A tyrosine on one of the target's helices sits among hydrophobic neighbours, a short way from a loop carrying lysine and arginine. This site belongs to a polyprenyl synthetase family protein from Methanoculleus, possibly one domain of it, and the binder is a helical minibinder of 81 residues. All structures here, and all verdicts on whether binding rises, falls or holds, come from computation rather than measurement.

Target sequence: MWGIRPAVNRRIAETAGSDADIDPGVLPLLLKGKRMRAGLLLYIHAGLAPPAAAPTRQALDLACAVELAHAASLILDDMLDGDTARRGGAPPSHHLTRGGDGRAVLDAVGILSLPPYALAAPYGAGYVTMLASVQRKMARGVVWEMFGGPDLPPADLYDAVVARKTGCLFSLAAAWGGHGDGGEEDAIVAAFGEF

Starting binder: DDDDDDDEDIRLIAEAYAALSRVVDEGGDLEVFRRFAEDARDNVSRERLDFFIEFLEENYGDDDDDELQRLLSILFRILRR

The predicted pose of the binder on its target:
């Protein structure tokens, strides 16, 4: 069995660390985390591969793209939370250590605008389209949570927010893991349905 | 046929995995996690469940996060029943 966390972290470091348009000060945030979304993708990928096989370049790149999208969302979430609760001994947030809201937005834009798409694009336009759709749904979920959502009962609204903020990226990871070395955009969608 | 069964197994495992992650990272509901774990136990093939357990132990079994280890213990107890 191969370890996915070191492989994903190394690929993130290669991708983000060599990108002149990603500030080096952002890299610790990108390398932080348990890689649960990449883990799901690579779990499914491993179930479809010969025993003990290492992940393909494609699966690793797609896992890295998913994790970079997730990391950028965390920068924006931190900024939106306004983080006064963390001053009592919690680690400094990205927002507080990087010069405030404007810097946080620009750091997130630097991560979202190219690197995840550059990792996905070699494998087909369908991967880029699905990633972009998921990122829009995640942003709408945050809008609903912070600024008002559909007129739904509170429990139904909570579920809708969770599905957009968290669920759709896990669904993307599962869909991408299930297709191996890629496939037609319709095949990817058909495996797990619309998000 | 086999493709439909594989898609359902993958979906159920994906849901259990996502529920685990939400409890670990985002304050997700522990009872929702248990329900997804039980759905996977009841409906996913034993071979796939055993591979899922092995994968999680290999990649997270040594993690020093006590909450993750507690949740993995709950999950494995459910899946092994």
């Amino acid at each position: 069995m191969w370890g996915i966390r070191p492989a994903v972290n190394r690929r993130i470091a290669e991708t983000a660390g060599s990108d002149a348009d990603i500030d080096p000060g952002v890299l610790p945030l990108l390398l932080k985390g348990k890689r649960m979304r990449a883990g799901l993708l690579l779990y499914i990928h491993a179930g479809l591969a010969p025993p003990a096989a290492a992940p393909t370049r494609q699966a690793l790149d797609l896992a890295c793209a998913v994790e970079l999208a997730h990391a950028a969302s965390l920068i924006l979430d931190d900024m939106l939370d306004g983080d006064t609760a963390r001053r009592g001994g919690a680690p400094p947030s990205h927002h507080l250590t990087r010069g405030g809201d404007g810097r946080a937005v620009l750091d997130a834009v630097g991560i979202l605008s190219l690197p995840p798409y550059a990792l996905a694009a070699p494998y087909g336009a369908g991967y880029v389209t699905m990633l972009a759709s998921v990122q829009r749904k995640m942003a709408r979920g945050v809008v609903w949570e912070m600024f008002g959502g559909p007129d739904l009962p509170p429990a139904d609204l909570y579920d809708a927010v969770v599905a957009r903020k968290t669920g759709c990226l896990f669904s993307l990871a599962a869909a991408w893991g299930g297709h191996g070395d890629g496939g037609e955009e319709d095949a990817i969608v058909a495996a797990f349905g619309e998000f | 046929d086999d493709d439909d069964d594989d898609d359902e197994d993958i979906r159920l495992i994906a849901e259990a995995y996502a529920a685990l992650s939400r409890v670990v990272d985002e304050g997700g509901d522990l009872e929702v996690f248990r329900r997804f774990a039980e759905d996977a136990r009841d409906n996913v093939s034993r071979e796939r469940l055993d591979f899922f357990i092995e994968f999680l132990e290999e990649n997270y079994g040594d993690d020093d996060d006590d909450e993750l280890q507690r949740l993995l213990s709950i999950l494995f107890r459910i899946l092994r029943r």

Each step mutates the reference, the best design so far, and is compared with it. Residues belong to the binder unless marked as the target's.

Step 1. N59 in helix 3 hydrogen-bonds to the backbone of target I4, and loop residue D63 forms salt bridges with target R5 and K34. How do N59Q and D63S affect recognition of the target?

Result: Predicted recognition suffers. Q59 keeps the hydrogen bond, but S63 only grazes target R5. The lost charge pairing is the likelier cause, though the mutations are not separated.

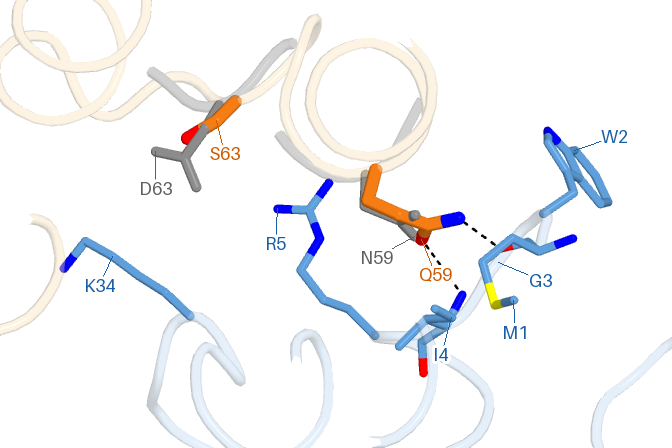
N59Q and D63S near target I4, R5 and K34, with old side chains gray, new ones orange and target residues blue. The close-ups each come from a single predicted structure, whose polar contacts are dashed; the description keeps to bonds found in a majority of the models.

Step 2. Is the interaction likely to be reinforced by D63K alone, replacing that same salt-bridging aspartate?

Result: No, it is likely undermined. K63 finds no stable partner, although D62 picks up target R5. Serine and lysine together suggest that this basic patch prefers an acid at 63.

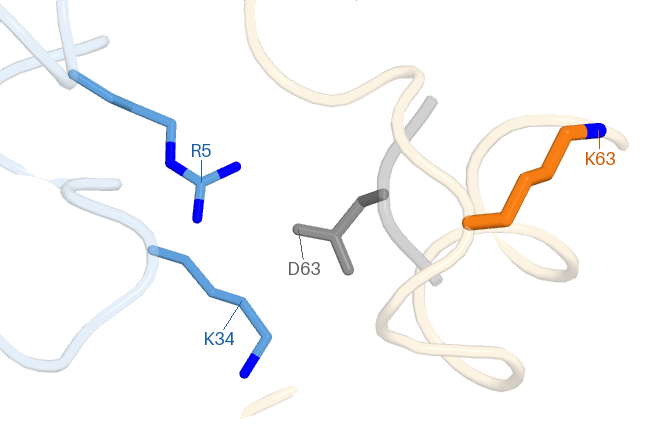
D63K beside target R5 and K34.

Step 3. F51 in helix 3 rests against target M1, Y43, A46 and G47. Does F51N strengthen or weaken the complex?

Result: It is predicted to strengthen it, and F51N enters the reference. N51 hydrogen-bonds to the backbone of target L48 and lies against target A49 and P50, while I10 and R48 gain contact with target L48. A small amide probably suits this loop's exposed backbone better than a ring does.

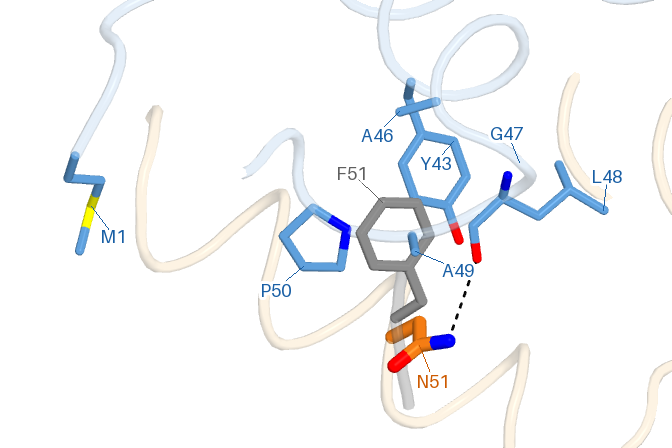
F51N with target Y43, L48, A49 and P50.

Step 4. I10 in helix 1 touches target I44 and L48, and E54 in helix 3 touches target P50. Can you tell whether I10A with E54T damages the interface?

Result: No, binding likely holds, and the reference stays. A10 loses target I44 but keeps target L48, and T54 still meets the proline. Neither long side chain seems essential.

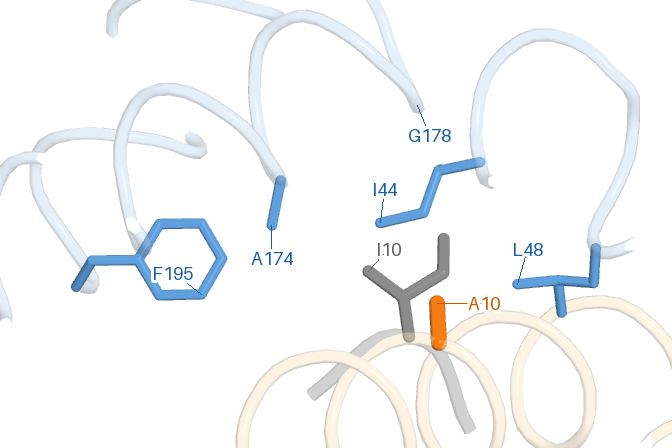
I10A near target I44 and L48.

Step 5. Loop residue D29 grazes target Y158. Y60 in helix 3 lies against target R5, K34 and M36 and hydrogen-bonds to the backbone of target K34 and R35. Do D29R and Y60M hurt or help binding?

Result: They hurt badly in the prediction. M60 retains only target M36, R29 brushes target D159, and the binder shifts, loosening its hold around target L48. Losing the tyrosine's ring and hydroxyl is a plausible cause, but D29R may contribute.

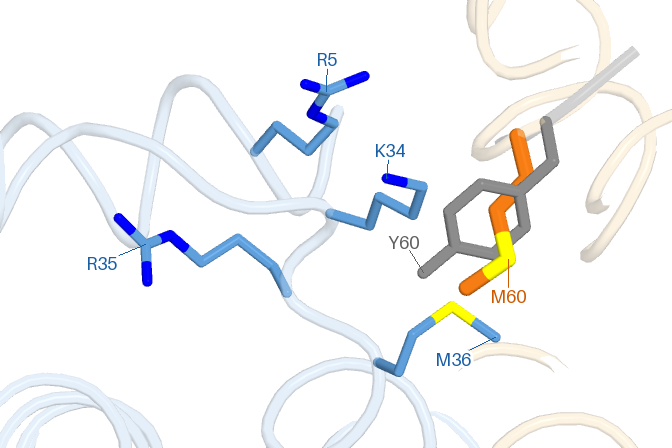
Y60M with target R5, K34, R35 and M36.

Step 6. F55 in helix 3 contacts target I4, G39, Y43, P50 and P51, while Y60 holds the basic loop. What do F55L and Y60F do to recognition?

Result: Predicted recognition suffers greatly. L55 reaches only target Y43, and F60 keeps the ring contacts but, lacking a hydroxyl, loses the backbone hydrogen bonds. Either loss could be responsible.

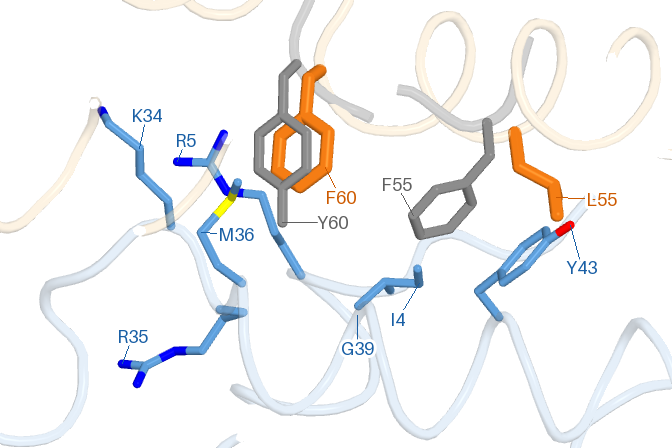
Y60F and F55L with target I4, K34, R35, G39 and Y43.

Step 7. V24 in helix 1 touches target K34. R48 in helix 3 leans on target L48, and its backbone hydrogen-bonds to target Y43. Are V24A and R48M likely to reinforce the interaction?

Result: No, they likely undermine it severely. A24 loses its contact. M48 keeps the backbone bond but leaves target L48, and N51 loses its grip on the same loop. The arginine may help seat that loop, though V24A is not excluded.

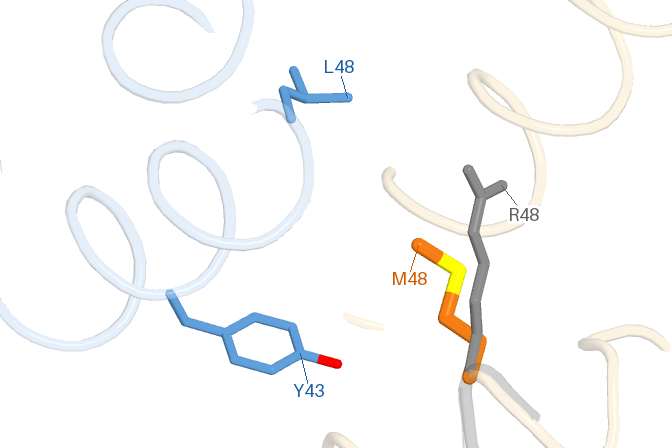
R48M near target Y43 and L48.

Step 8. In helix 1, A14 touches target L40, and R22 lies on target V162 and T166. Do A14T and R22F strengthen or weaken the complex?

Result: The modelled complex is stronger, and both mutations join the reference. T14 adds target F170 and A174, while F22 covers the same residues as the arginine. Better filling of a largely hydrophobic surface may explain the gain, which cannot be assigned to either mutation. It comes despite losing the V24 contact and the salt bridge from E26 to target R37.

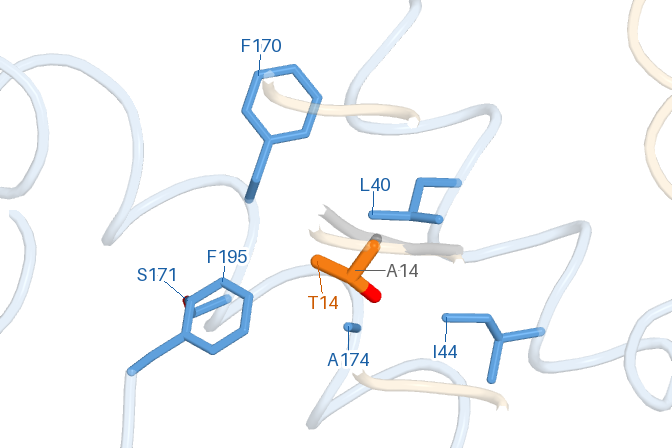
A14T with target L40, F170 and A174.

Step 9. A18 in helix 1 touches target F170, and R48 still leans on target L48. Would A18L with R48G damage the interface?

Result: Yes, binding likely suffers heavily. L18 adds target I188 and F192, but G48 merely skims target Y43, and I10, T14 and Y17 each lose contact somewhere. As in step 7, suspicion falls on removing R48, and glycine may also destabilise helix 3.

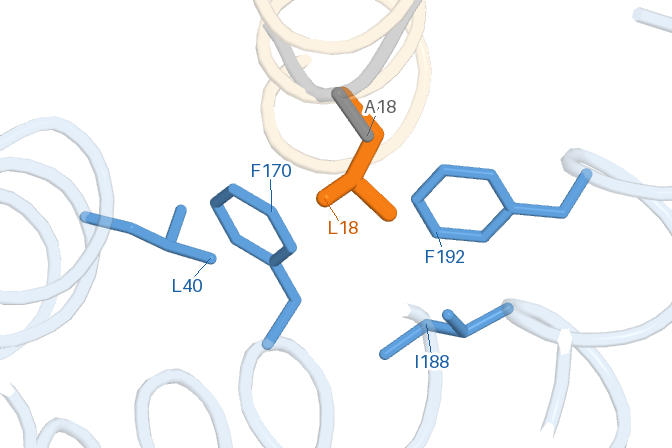
A18L near target F170, I188 and F192, with the old binder laid onto the new pose.

Step 10. At the end of helix 1, D25 grazes target R37 and E26 grazes target K165. Say whether D25E with E26D hurts or helps.

Result: Neither, by prediction, so the reference stands. E25 gains a salt bridge to target R37, and D26 brushes target T166. A bridge at the rim may add little because water competes for the charges.

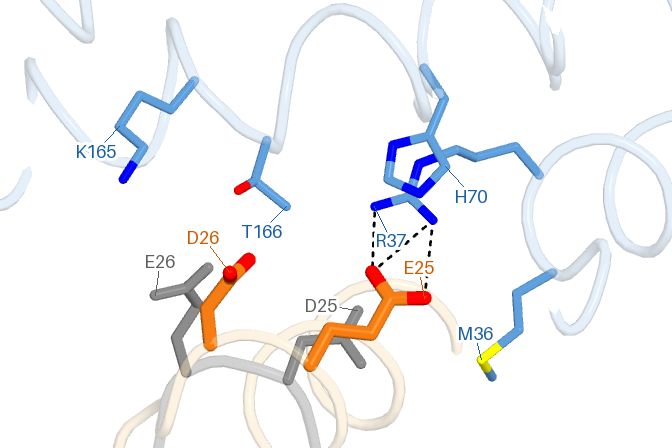
D25E and E26D near target R37, K165 and T166.

Step 11. Early in helix 1, D6 has no lasting contact and D7 just reaches target H179. How do D6F and D7N affect recognition?

Result: Predicted recognition looks essentially the same, and neither is kept. F6 settles on target G47 and L48, N7 has no partner, and D63 loses its bridge to target K34. Gains and losses may cancel.

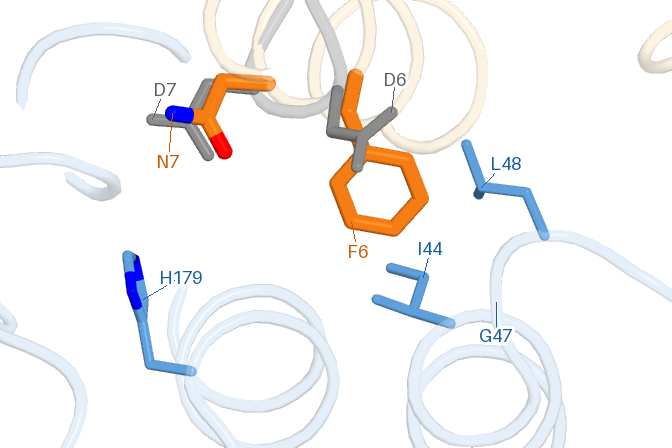
D6F and D7N near target G47, L48 and H179.

Step 12. Y17 in helix 1 lies against target M36, L40 and F170 and hydrogen-bonds to the backbone of target M36. Is Y17L likely to reinforce the interaction?

Result: No, it likely leaves it as is, and Y17 stays. Leucine touches the same residues without the hydrogen bond, suggesting that hydrophobic contact is what matters here.

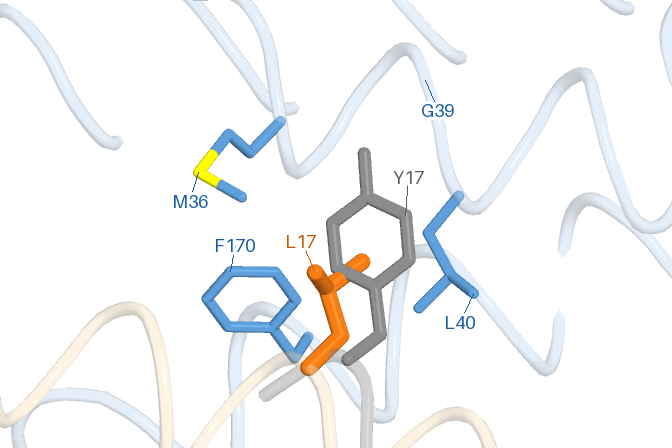
Y17L among target M36, L40 and F170.

Step 13. D6 lacks a partner, and A18 touches only target F170. Do D6F and A18F strengthen or weaken the complex?

Result: They are predicted to do neither and are dropped. F6 again meets target G47 and L48, while F18 spreads onto target V162, T166, G167 and F195. The contacts do not explain why nothing is gained.

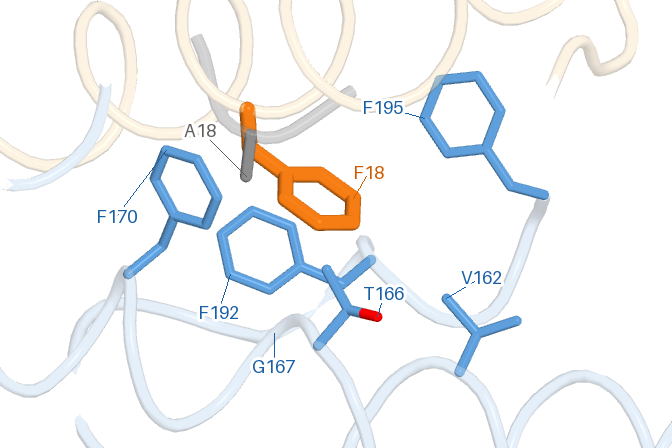
A18F with target V162, T166, F170 and F195.

Step 14. A18 and S21 in helix 1 both touch target F170, and S21 also meets target M36. Could A18W with S21V damage the interface?

Result: No, binding likely holds, with the reference unchanged. W18 adds target V162 and G167 and hydrogen-bonds to target T166, while V21 keeps the serine's partners. Position 18 appears to have room for bulk, which points further toward R48G in step 9.

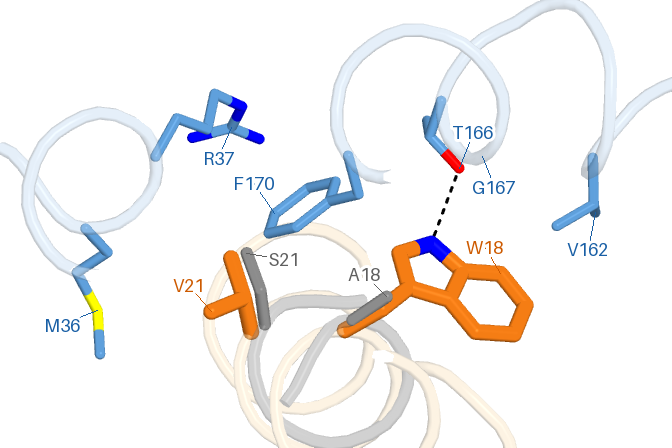
A18W and S21V with target M36, T166 and F170.

Step 15. R11 in helix 1 rests on target F195. Does R11A hurt or help?

Result: Neither is expected, and R11 stays. Alanine loses the contact, which therefore seems dispensable.

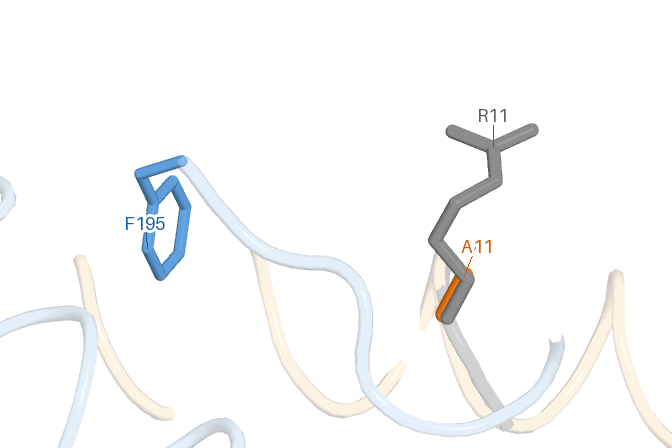
R11A beside target F195.

Step 16. N51 lies against target A49 and P50, while F52 rests on target Y43 and hydrogen-bonds to it through the binder backbone. What do N51G and F52Q mean for recognition?

Result: Predicted recognition suffers. G51 only brushes target Y43 and P50, whereas Q52 keeps its predecessor's interactions. Lost loop contact, a more flexible helix or a more polar cover for the tyrosine could each contribute.

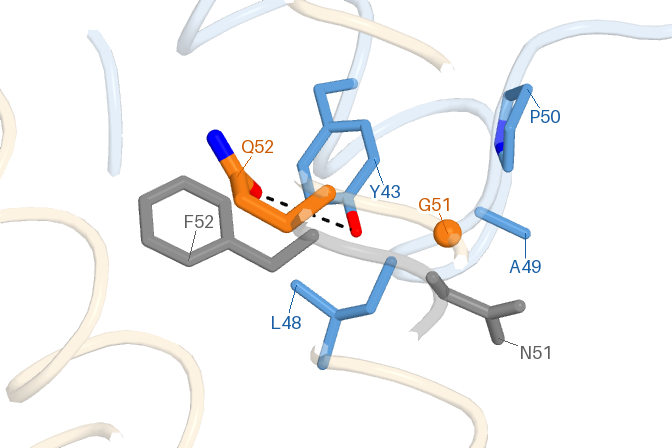
N51G and F52Q with target Y43, A49 and P50.

Step 17. S21 sits against target M36 and F170. Is S21V alone likely to reinforce the interaction?

Result: No, it is likely left as is, and serine stays. Valine keeps both partners, while L20 slips off target M36 and D63 loses its bridge to target K34. Either small side chain seems to fit.

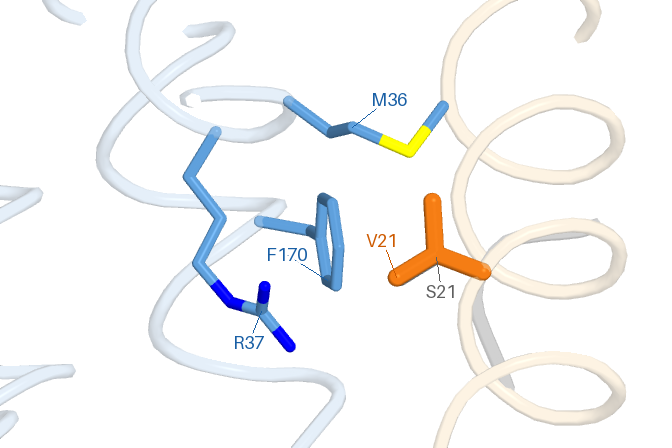
S21V between target M36 and F170.

Step 18. In helix 3, E54 touches target P50 and E58 only grazes it. Do E54T and E58Q strengthen or weaken the complex?

Result: The prediction is neither, so they are not kept. Both contacts persist, suggesting that these charges matter little beside an uncharged proline.

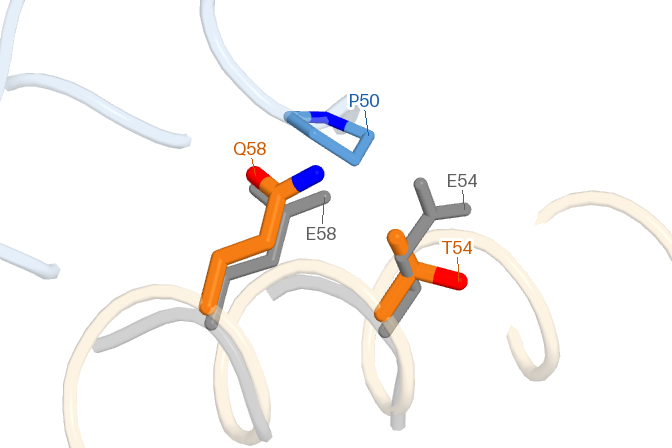
E54T and E58Q near target P50.

The best design is the reference from step 8, carrying F51N, A14T and R22F. It is predicted to bind far better than the start, with a confidently modelled interface.

Final binder: DDDDDDDEDIRLITEAYAALSFVVDEGGDLEVFRRFAEDARDNVSRERLDNFIEFLEENYGDDDDDELQRLLSILFRILRR

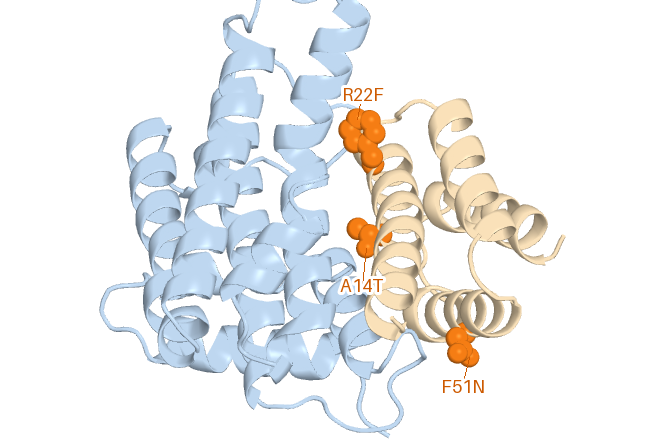
The final complex, with the target pale blue, the binder pale orange and side chains that differ from the start as orange spheres.

Along helix 1, the predictions favor covering target M36, L40, V162 and F170, with tyrosine or leucine at 17 and the pairing of T14 with F22. Extra bulk at 6 or 18 and added salt bridges at the rim bring no predicted gain.

Around target Y43 and the loop from L48 to P51, they favor asparagine over phenylalanine at 51, arginine at 48, and aromatic rings at 52 and 55. At the target's basic patch, they favor a tyrosine at 60 to bond with the backbone and an acid at 63. Only the preferences at 17, 51 and 63 rest on single mutations; the others come from pairs. The changes to avoid are removing R48 or Y60, shrinking F55, putting glycine in helix 3 and placing a positive charge at 63.